Nanobody design against a DUF2141 domain-containing protein from Bacteroidota

Target sequence: MKKISFILVFLLSFGIIAHSQSITFNITGIQKAIGRIHLGFFTNEKDYKIEKPTINKYISKKDLKNGKITVRFDDIPAGTYGVCLLDDENENGKMDYSFFIPQEGFGFSNYYHKGMSKPKFDSFKFDLDSGVHKVVEIKIRYM

Starting nanobody binder, numbered sequentially like the target: DVQLQASGGGSVQAGGSLRLSCVASQNISDFLFMGWYRQVPGSQRERVALIKSGLTSYAGSVEGRFTISRDNAKNSIYLQMNNLKPEDSAVYYCRALKGGNYWGQGTQVTVSS

Predicted starting complex, target first:
């Protein structure tokens, strides 16, 4: 009786979740607490080239600490992904003009892009296997 | 150097539509960033709409009314502006990021009551 009740409480604490895998994003290099972070998930190069992400996640900057945010998702299906990050400081229609030129922050999963052109999907893609907890690093570049 | 040519501005009554075009002098398929900005005299330049790294973003004041798009075959981006309001009146500029920041010449949009 007590063991059955304990099992039921444990199951209710996690709910009935189909996914056993998860992703934690360690986002670094965030310059300002203005706006929000947008993550776009692409499953293939074709969708990346036409700029149509399969999954979109929006992250509040409320927990921003020392230029860093850590966020976990338990609702991402297993598969291959490449994740693009936009630092969307324009949420309320205002921009930072500290140097008279608008700056845009962006990033890519597990890949700090230093080039002058759009990186290839293969440069930042990764696999999320069933039952795996994945840690993904994204360092923001401002230009 | 990347050269950008913005066009399609004009005068329209409130509730009307305009479509802006920006043509680049180079292939844009690998540009990190392109977007539209606007400026009213005496104010700083305001971000309107962006395409960057596979993502789009809009200023809150234009979301649902404006649409940015890219046509790589024509080396162009567009801004479809619907349900225009007098506060949308400004000089509109396109911007590109490829090794440096490049700005187009402005195109005037005037929305009357």
């Amino acid at each position: 009786m007590k063991k059955i009740s304990f099992i039921l409480v444990f199951l209710l604490s996690f709910g009935i979740i189909a996914h056993s895998q998860s992703i934690t994003f360690n986002i670094t290099g965030i310059q300002k607490a203005i706006g929000r972070i947008h993550l776009g998930f692409f499953t293939n190069e074709k969708d990346y080239k036409i700029e149509k992400p399969t999954i979109n996640k929006y992250i509040s900057k409320k927990d921003l600490k020392n230029g860093k945010i850590t966020v976990r998702f338990d609702d991402i299906p297993a598969g291959t992904y490449g994740v693009c990050l936009l630092d969307d400081e324009n949420e309320n229609g205002k921009m930072d003009y500290s140097f008279f030129i608008p700056q845009e922050g962006f990033g890519f999963s597990n890949y700090y892009h230093k080039g002058m052109s759009k990186p290839k999907f293969d440069s930042f893609k990764f696999d999320l296997d069933s039952g795996v907890h994945k840690v993904v690093e994204i360092k923001i570049r401002y230009m | 150097d990347v050269q950008l040519q913005a066009s399609g501005g004009g005068s329209v009554q409130a509730g009307g539509s305009l479509r802006l075009s920006c043509v680049a002098s180079q292939n844009i398929s690998d540009f990190l960033f392109m977007g539209w900005y606007r400026q009213v005299p005496g104010s700083q330049r305001e971000r309107v709409a962006l395409i960057k790294s596979g993502l789009t973003s809009y200023a809150g004041s234009v979301e649902g009314r404006f649409t940015i798009s890219r046509d790589n075959a024509k080396n162009s981006i567009y801004l479809q502006m619907n349900n225009l309001k007098p506060e949308d009146s400004a000089v509109y500029y396109c911007r590109a990021l490829k090794g440096g920041n490049y700005w187009g010449q402005g195109t005037q949009v005037t929305v009357s009551s």

All structures were modeled, so every binding effect described here is a prediction and not a measurement.

1. S53A in the binder's CDR2: predicted binding sharply up against the starting design. The start could not be placed reliably on the target, whereas A53 settled against the target's strand residues F106 and F108. A methyl group probably suited this aromatic surface better than a hydroxyl in need of a partner. This mutant became the template, the best design so far and the basis for further changes.

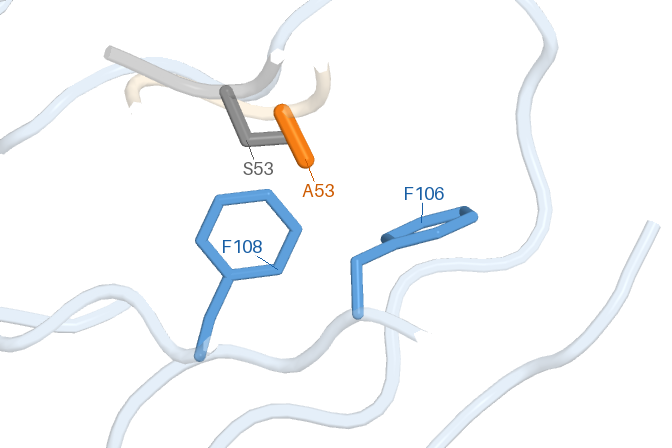
S53A beside target F106 and F108, with the old side chain in gray, the new one in orange and target residues in blue. Dashes in these pictures mark polar contacts in a single prediction; the text counts only contacts that most of the models share.

2. For this binder, S57H in CDR2 was predicted to be binding-neutral. Histidine kept serine's hydrogen bond to target D88 and added packing against L86 and N90. Binder R47, however, lost its hydrogen bond and packing with N90, so gains and losses may have canceled. The template kept S57.

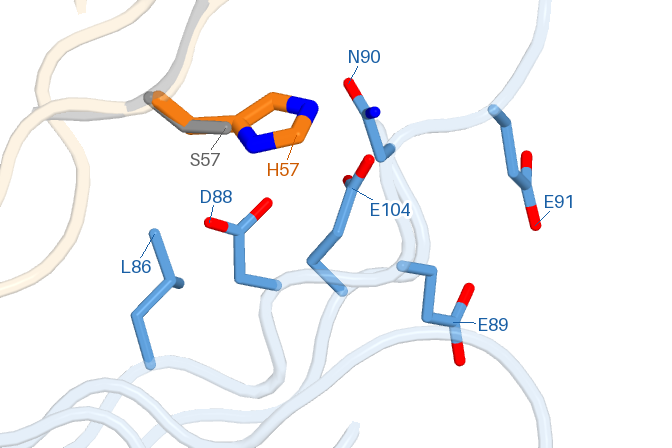
S57H with target L86, D88, N90 and their neighbors.

3. The binder bearing D30L+F31M in CDR1 was modeled to engage the target far less tightly than the template did. D30 had packed against and hydrogen-bonded to the target's loop residue S117, and paired backbones with K118. L30 had only a backbone bond to S117. M31, like F31, merely grazed the loop, and binder R47 lost its bond to target N90. Removing the aspartate was a plausible cause, though the pair could not establish that. Both changes were dropped.

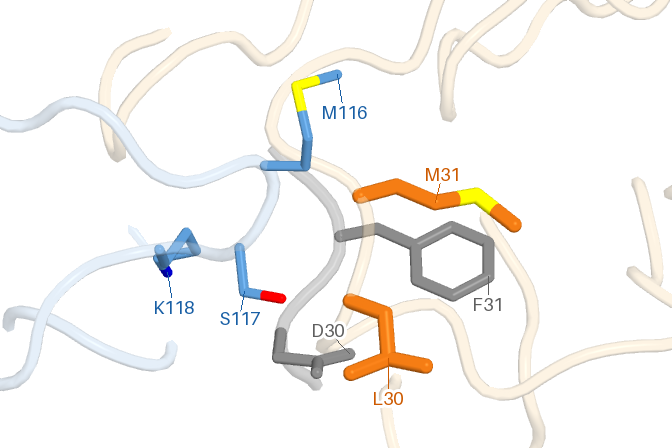
D30L+F31M with target M116, S117 and K118.

4. G54E in CDR2 was expected to weaken the complex severely. G54 had lain in light contact with target F42, Y48, E51, C84 and K118, and the mutant had no dependable binding geometry. Glutamate may have been too large for the space, and it would also have brought a negative charge near target E51. Glycine stayed.

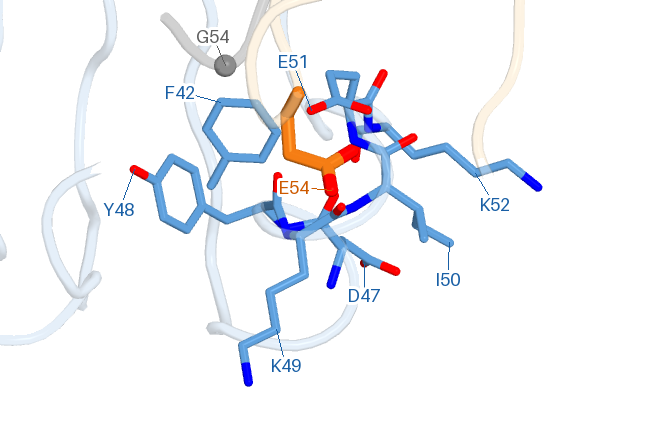
G54E laid onto the template's pose, with target F42, Y48, E51 and nearby residues.

5. Here D30W in CDR1 greatly lowered predicted binding. Tryptophan preserved the backbone pairing with target K118 and lay against K49 and K120, but gave up the hydrogen bond and packing at S117. Nonpolar contact with flexible lysines was apparently a poor substitute for a small acid beside this lysine-rich patch. The change was discarded.

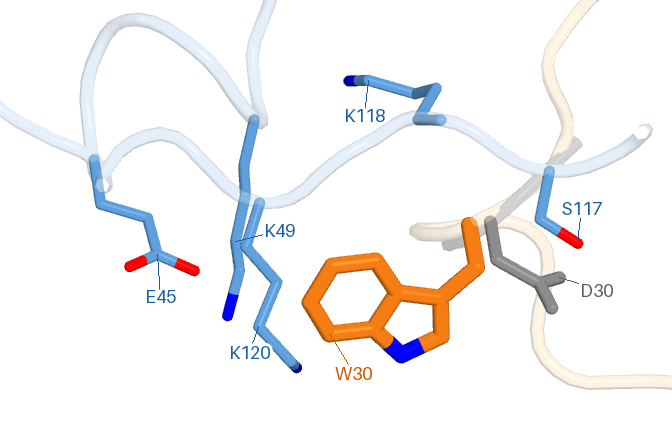
D30W with target K49, S117, K118 and K120.

6. On this prediction, F31N+F33L in CDR1 would make binding much weaker. F31 had only brushed target K118, while F33 had rested on P102. With both rings gone, the model found no convincing placement for the binder. F33 had more contact to lose, but neither change was tested alone, and neither was kept.

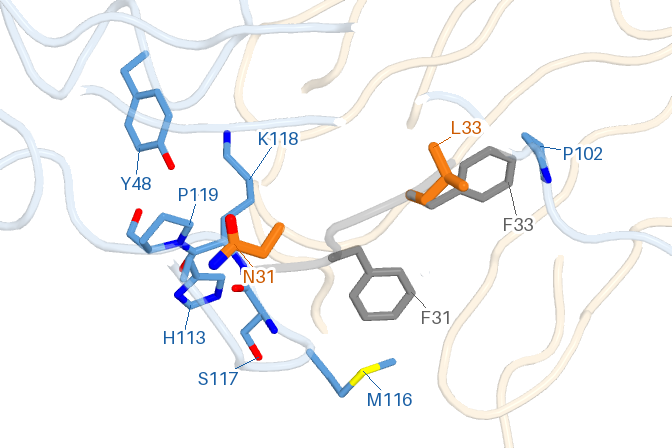
F31N+F33L laid onto the template's pose, with target P102, K118 and surrounding residues.

7. D30V on the binder: computed binding far below the template's. Valine retained the backbone pairing with target K118 but lost the S117 contacts, and binder R47 again lost its bond to target N90. Nonpolar replacements of very different sizes had now fared badly, pointing to aspartate's polarity or charge as the useful property. D30 remained.

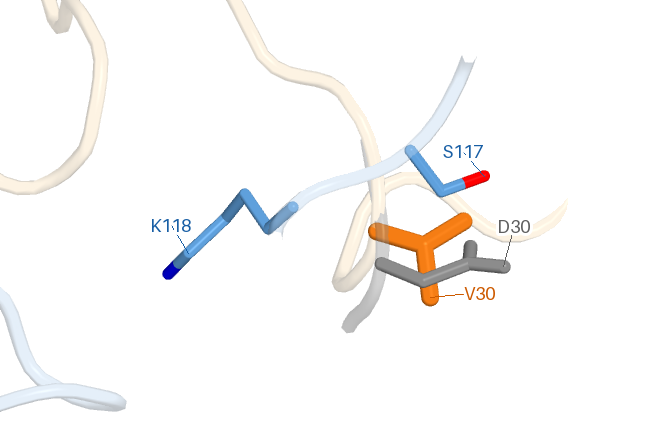
D30V with target S117 and K118.

8. For this binder, G54H was predicted to hinder binding severely. Glycine's light contacts around target F42, Y48 and E51 again gave way to an uncertain placement. Histidine lacks glutamate's negative charge, so crowding, or a backbone shape that favors glycine, better explained both results. The template was unchanged.

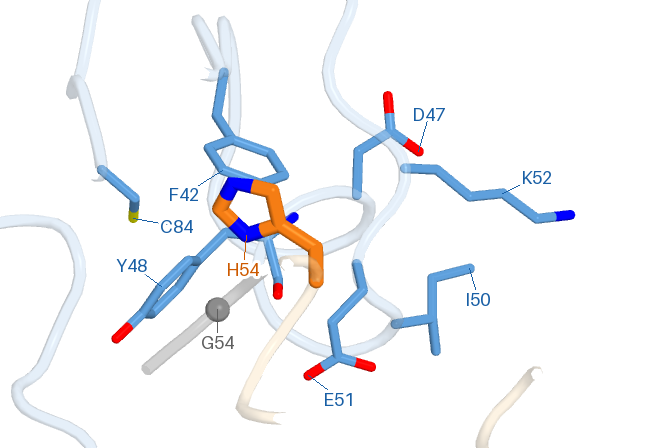
G54H laid onto the template's pose, with target F42, Y48, E51, C84 and their neighbors.

9. The binder bearing K52F in CDR2 was predicted to engage the target more tightly than the template did. Lysine had packed on target L86 and F106 and hydrogen-bonded to the backbone of P102 and E104. Phenylalanine traded those bonds for broader packing across C84, L85, L86, F106 and F108, a nonpolar strand surface that likely preferred a ring to a charge. Binder R47 shifted from target N90 to E104, binder L50 gained contact with target L86 and E104, and binder L32 left target M143. This mutant became the template.

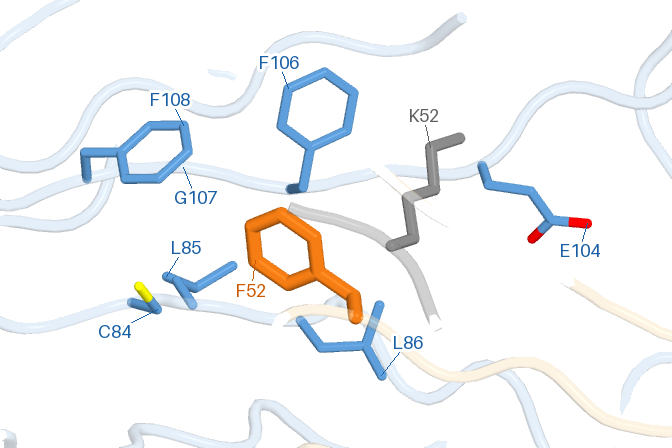
K52F with target C84, L85, L86, F106 and F108.

10. F52N, at the same binder position, was expected to weaken the complex. Asparagine only skimmed target L86 and F106, leaving the phenylalanine's patch largely uncovered. New contacts from binder L55 to target C84 and from binder S61 to target N92 evidently did not compensate. F52 was retained.

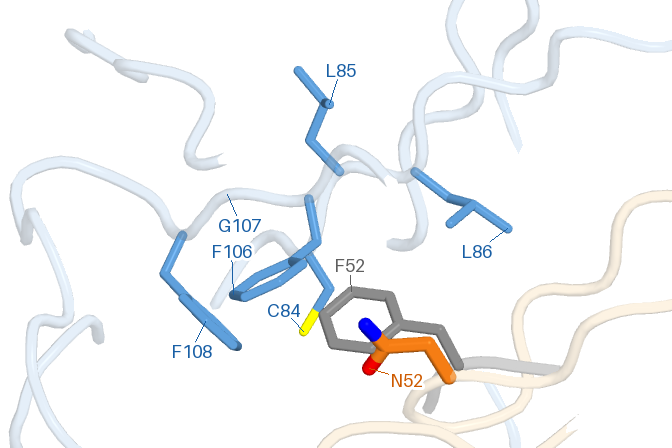
F52N with target C84, L86, F106 and F108.

11. Here F31W in CDR1 kept predicted binding about steady. Either ring made only glancing contact with target K118, so the extra bulk probably had little to act on. Elsewhere, binder D30 regained a bond to target S117, binder L50 lost contact with target L86, and binder R70 approached the like-charged target K118. The template kept F31.

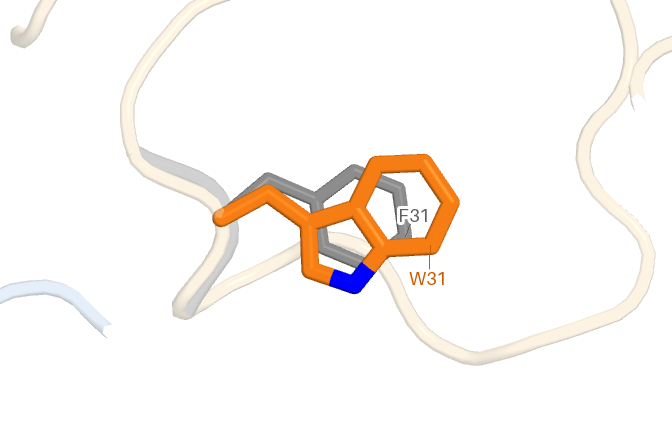
F31W, with no target residue close enough to be drawn.

12. On this prediction, S29E in CDR1 would make binding essentially no different. Serine had been at the edge of target K118, and glutamate lightly touched both K118 and the helix residue K49. Despite the complementary charges, no salt bridge formed. The change was not carried forward.

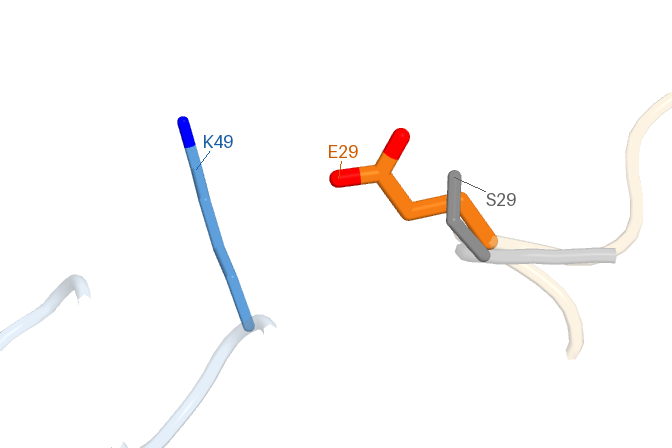
S29E with target K49.

13. L97V+K98H in the binder's CDR3: predicted binding up against the template. V97 packed on target M143, as leucine had. Where K98 had scarcely reached the target's M116 and S117, H98 paired backbones with M116 and hydrogen-bonded to S117. Binder F33 also gained packing on target M143 and binder S61 bonded to target N92, although binder R70 moved near target K118. Better anchoring of the loop was a plausible explanation, but the credit belonged to the pair, and both changes entered the template.

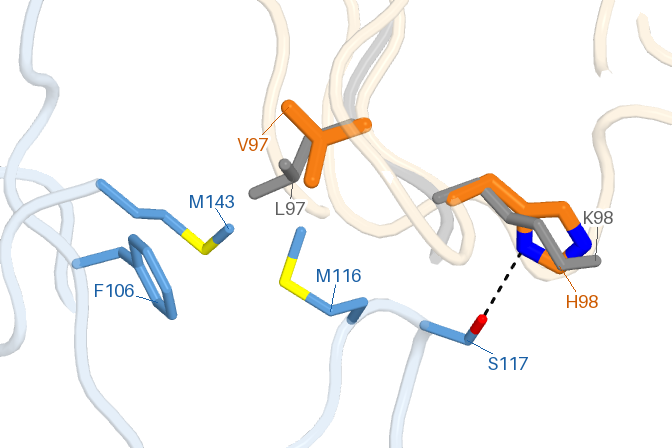
L97V+K98H with target F106, M116, S117 and M143.

14. For this binder, G54S+R95K, in CDR2 and CDR3 respectively, was predicted to hinder binding. Serine fitted, keeping glycine's backbone bond to target E51 and adding further contact there. R95 had hydrogen-bonded to the backbone of target P102 and M143, whereas lysine, with fewer donors, hardly reached M143. Binder R45 and R47 also lost their contacts with target Y97 and M95, respectively. The contacts suggested that losing arginine was costly, but serine could not be cleared. Neither change was kept.

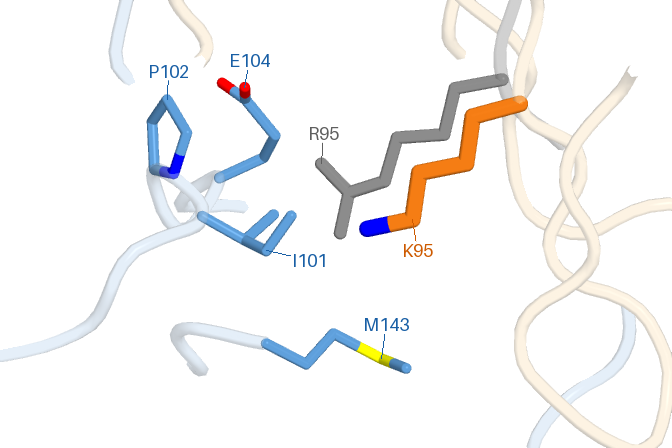
R95K with target I101, P102, E104 and M143.

15. The binder bearing L55F+N101M, in CDR2 and CDR3 respectively, was modeled to engage the target less tightly than the template did. F55 kept leucine's packing on target H38, L39, G40, L85 and L86 and added C84. Binder residue 101 moved from target I101 to M116 and M143. Meanwhile, binder F52 and S57 lost packing on target L85 and D88, respectively, and binder R45 lost its bond to target Y97. The larger side chains may have displaced existing contacts, and the pair was dropped.

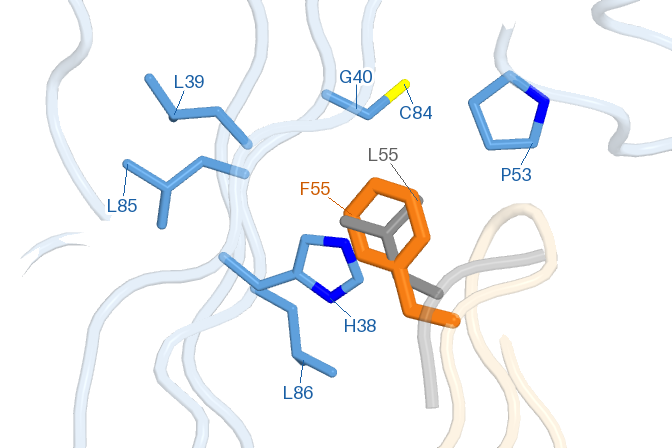
L55F with target H38, L39, G40, C84, L85 and L86.

16. F52M+H98K, in CDR2 and CDR3 respectively, was expected to weaken the complex. Methionine packed only on target F106, far less coverage than the ring had given, and restoring lysine removed the hydrogen bonds to target M116 and S117. Either loss could have been responsible, and a new salt bridge from binder R47 to target E89 did not offset them. The template kept F52 and H98.

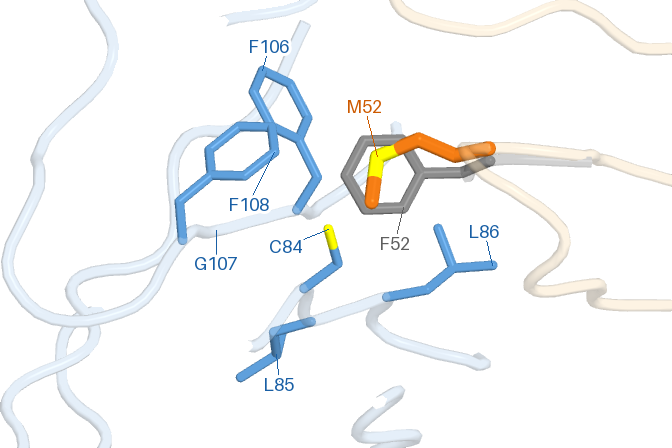
F52M with target C84, L85, L86, F106 and F108.

17. Here L55F alone lowered predicted binding. The ring again added target C84 to leucine's contacts, while binder S57 lost packing on target D88 and binder W103 lost it on target P102. This change was therefore unfavorable even without N101M, perhaps because the ring disturbed a fit that leucine already satisfied. L55 stayed.

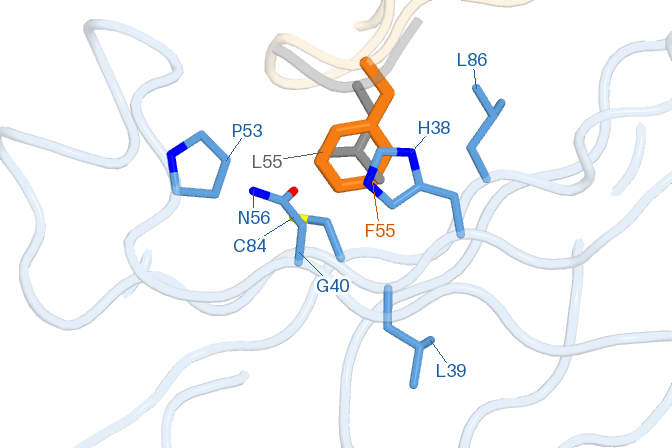
L55F with target H38, L39, G40, C84 and L86.

The best design was the mutant from paragraph 13, carrying K52F+S53A+L97V+K98H. It had a confidently modeled interface and far better predicted binding than the start.

Final binder sequence: DVQLQASGGGSVQAGGSLRLSCVASQNISDFLFMGWYRQVPGSQRERVALIFAGLTSYAGSVEGRFTISRDNAKNSIYLQMNNLKPEDSAVYYCRAVHGGNYWGQGTQVTVSS

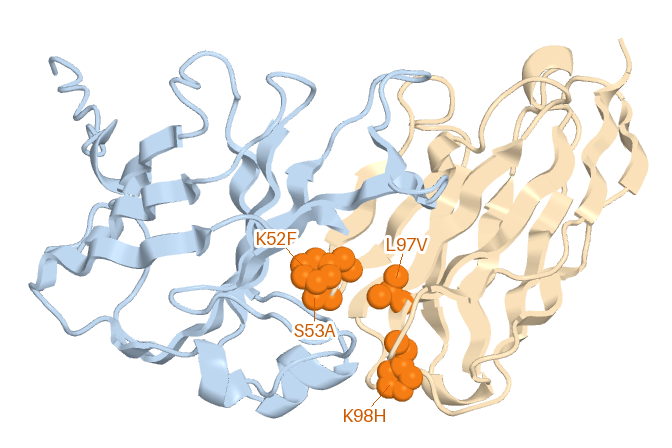
The final complex, with the target in pale blue, the binder in pale orange and side chains differing from the start as orange spheres.

The predictions favored a closely fitted, nonpolar CDR2 against the target's strands. That meant an aromatic ring at binder position 52 over target C84 to L86, F106 and F108, and alanine at 53, which ended up against target F42 and C84. Leucine suited position 55, over target H38 to G40, and glycine suited 54, beside target E51.

Around that core, the models favored polar anchors. Binder D30 and H98, the latter gained together with V97, held the target loop from M116 to K118. Binder R95 bonded to the backbone of target P102 and M143, and binder S57 to target D88. Binder F33 packed on target E104, F106 and M143, while framework Y37 and R47 bonded to target E104, although these framework positions were never varied.

The predictions argued against bulk at binder position 54, nonpolar replacements at 30, asparagine or a return to lysine at 52, and phenylalanine at 55. R95K and the loss of the F31 and F33 rings were disfavored only in paired changes. Positions 29, 31 and 57 each tolerated a substitution without predicted gain.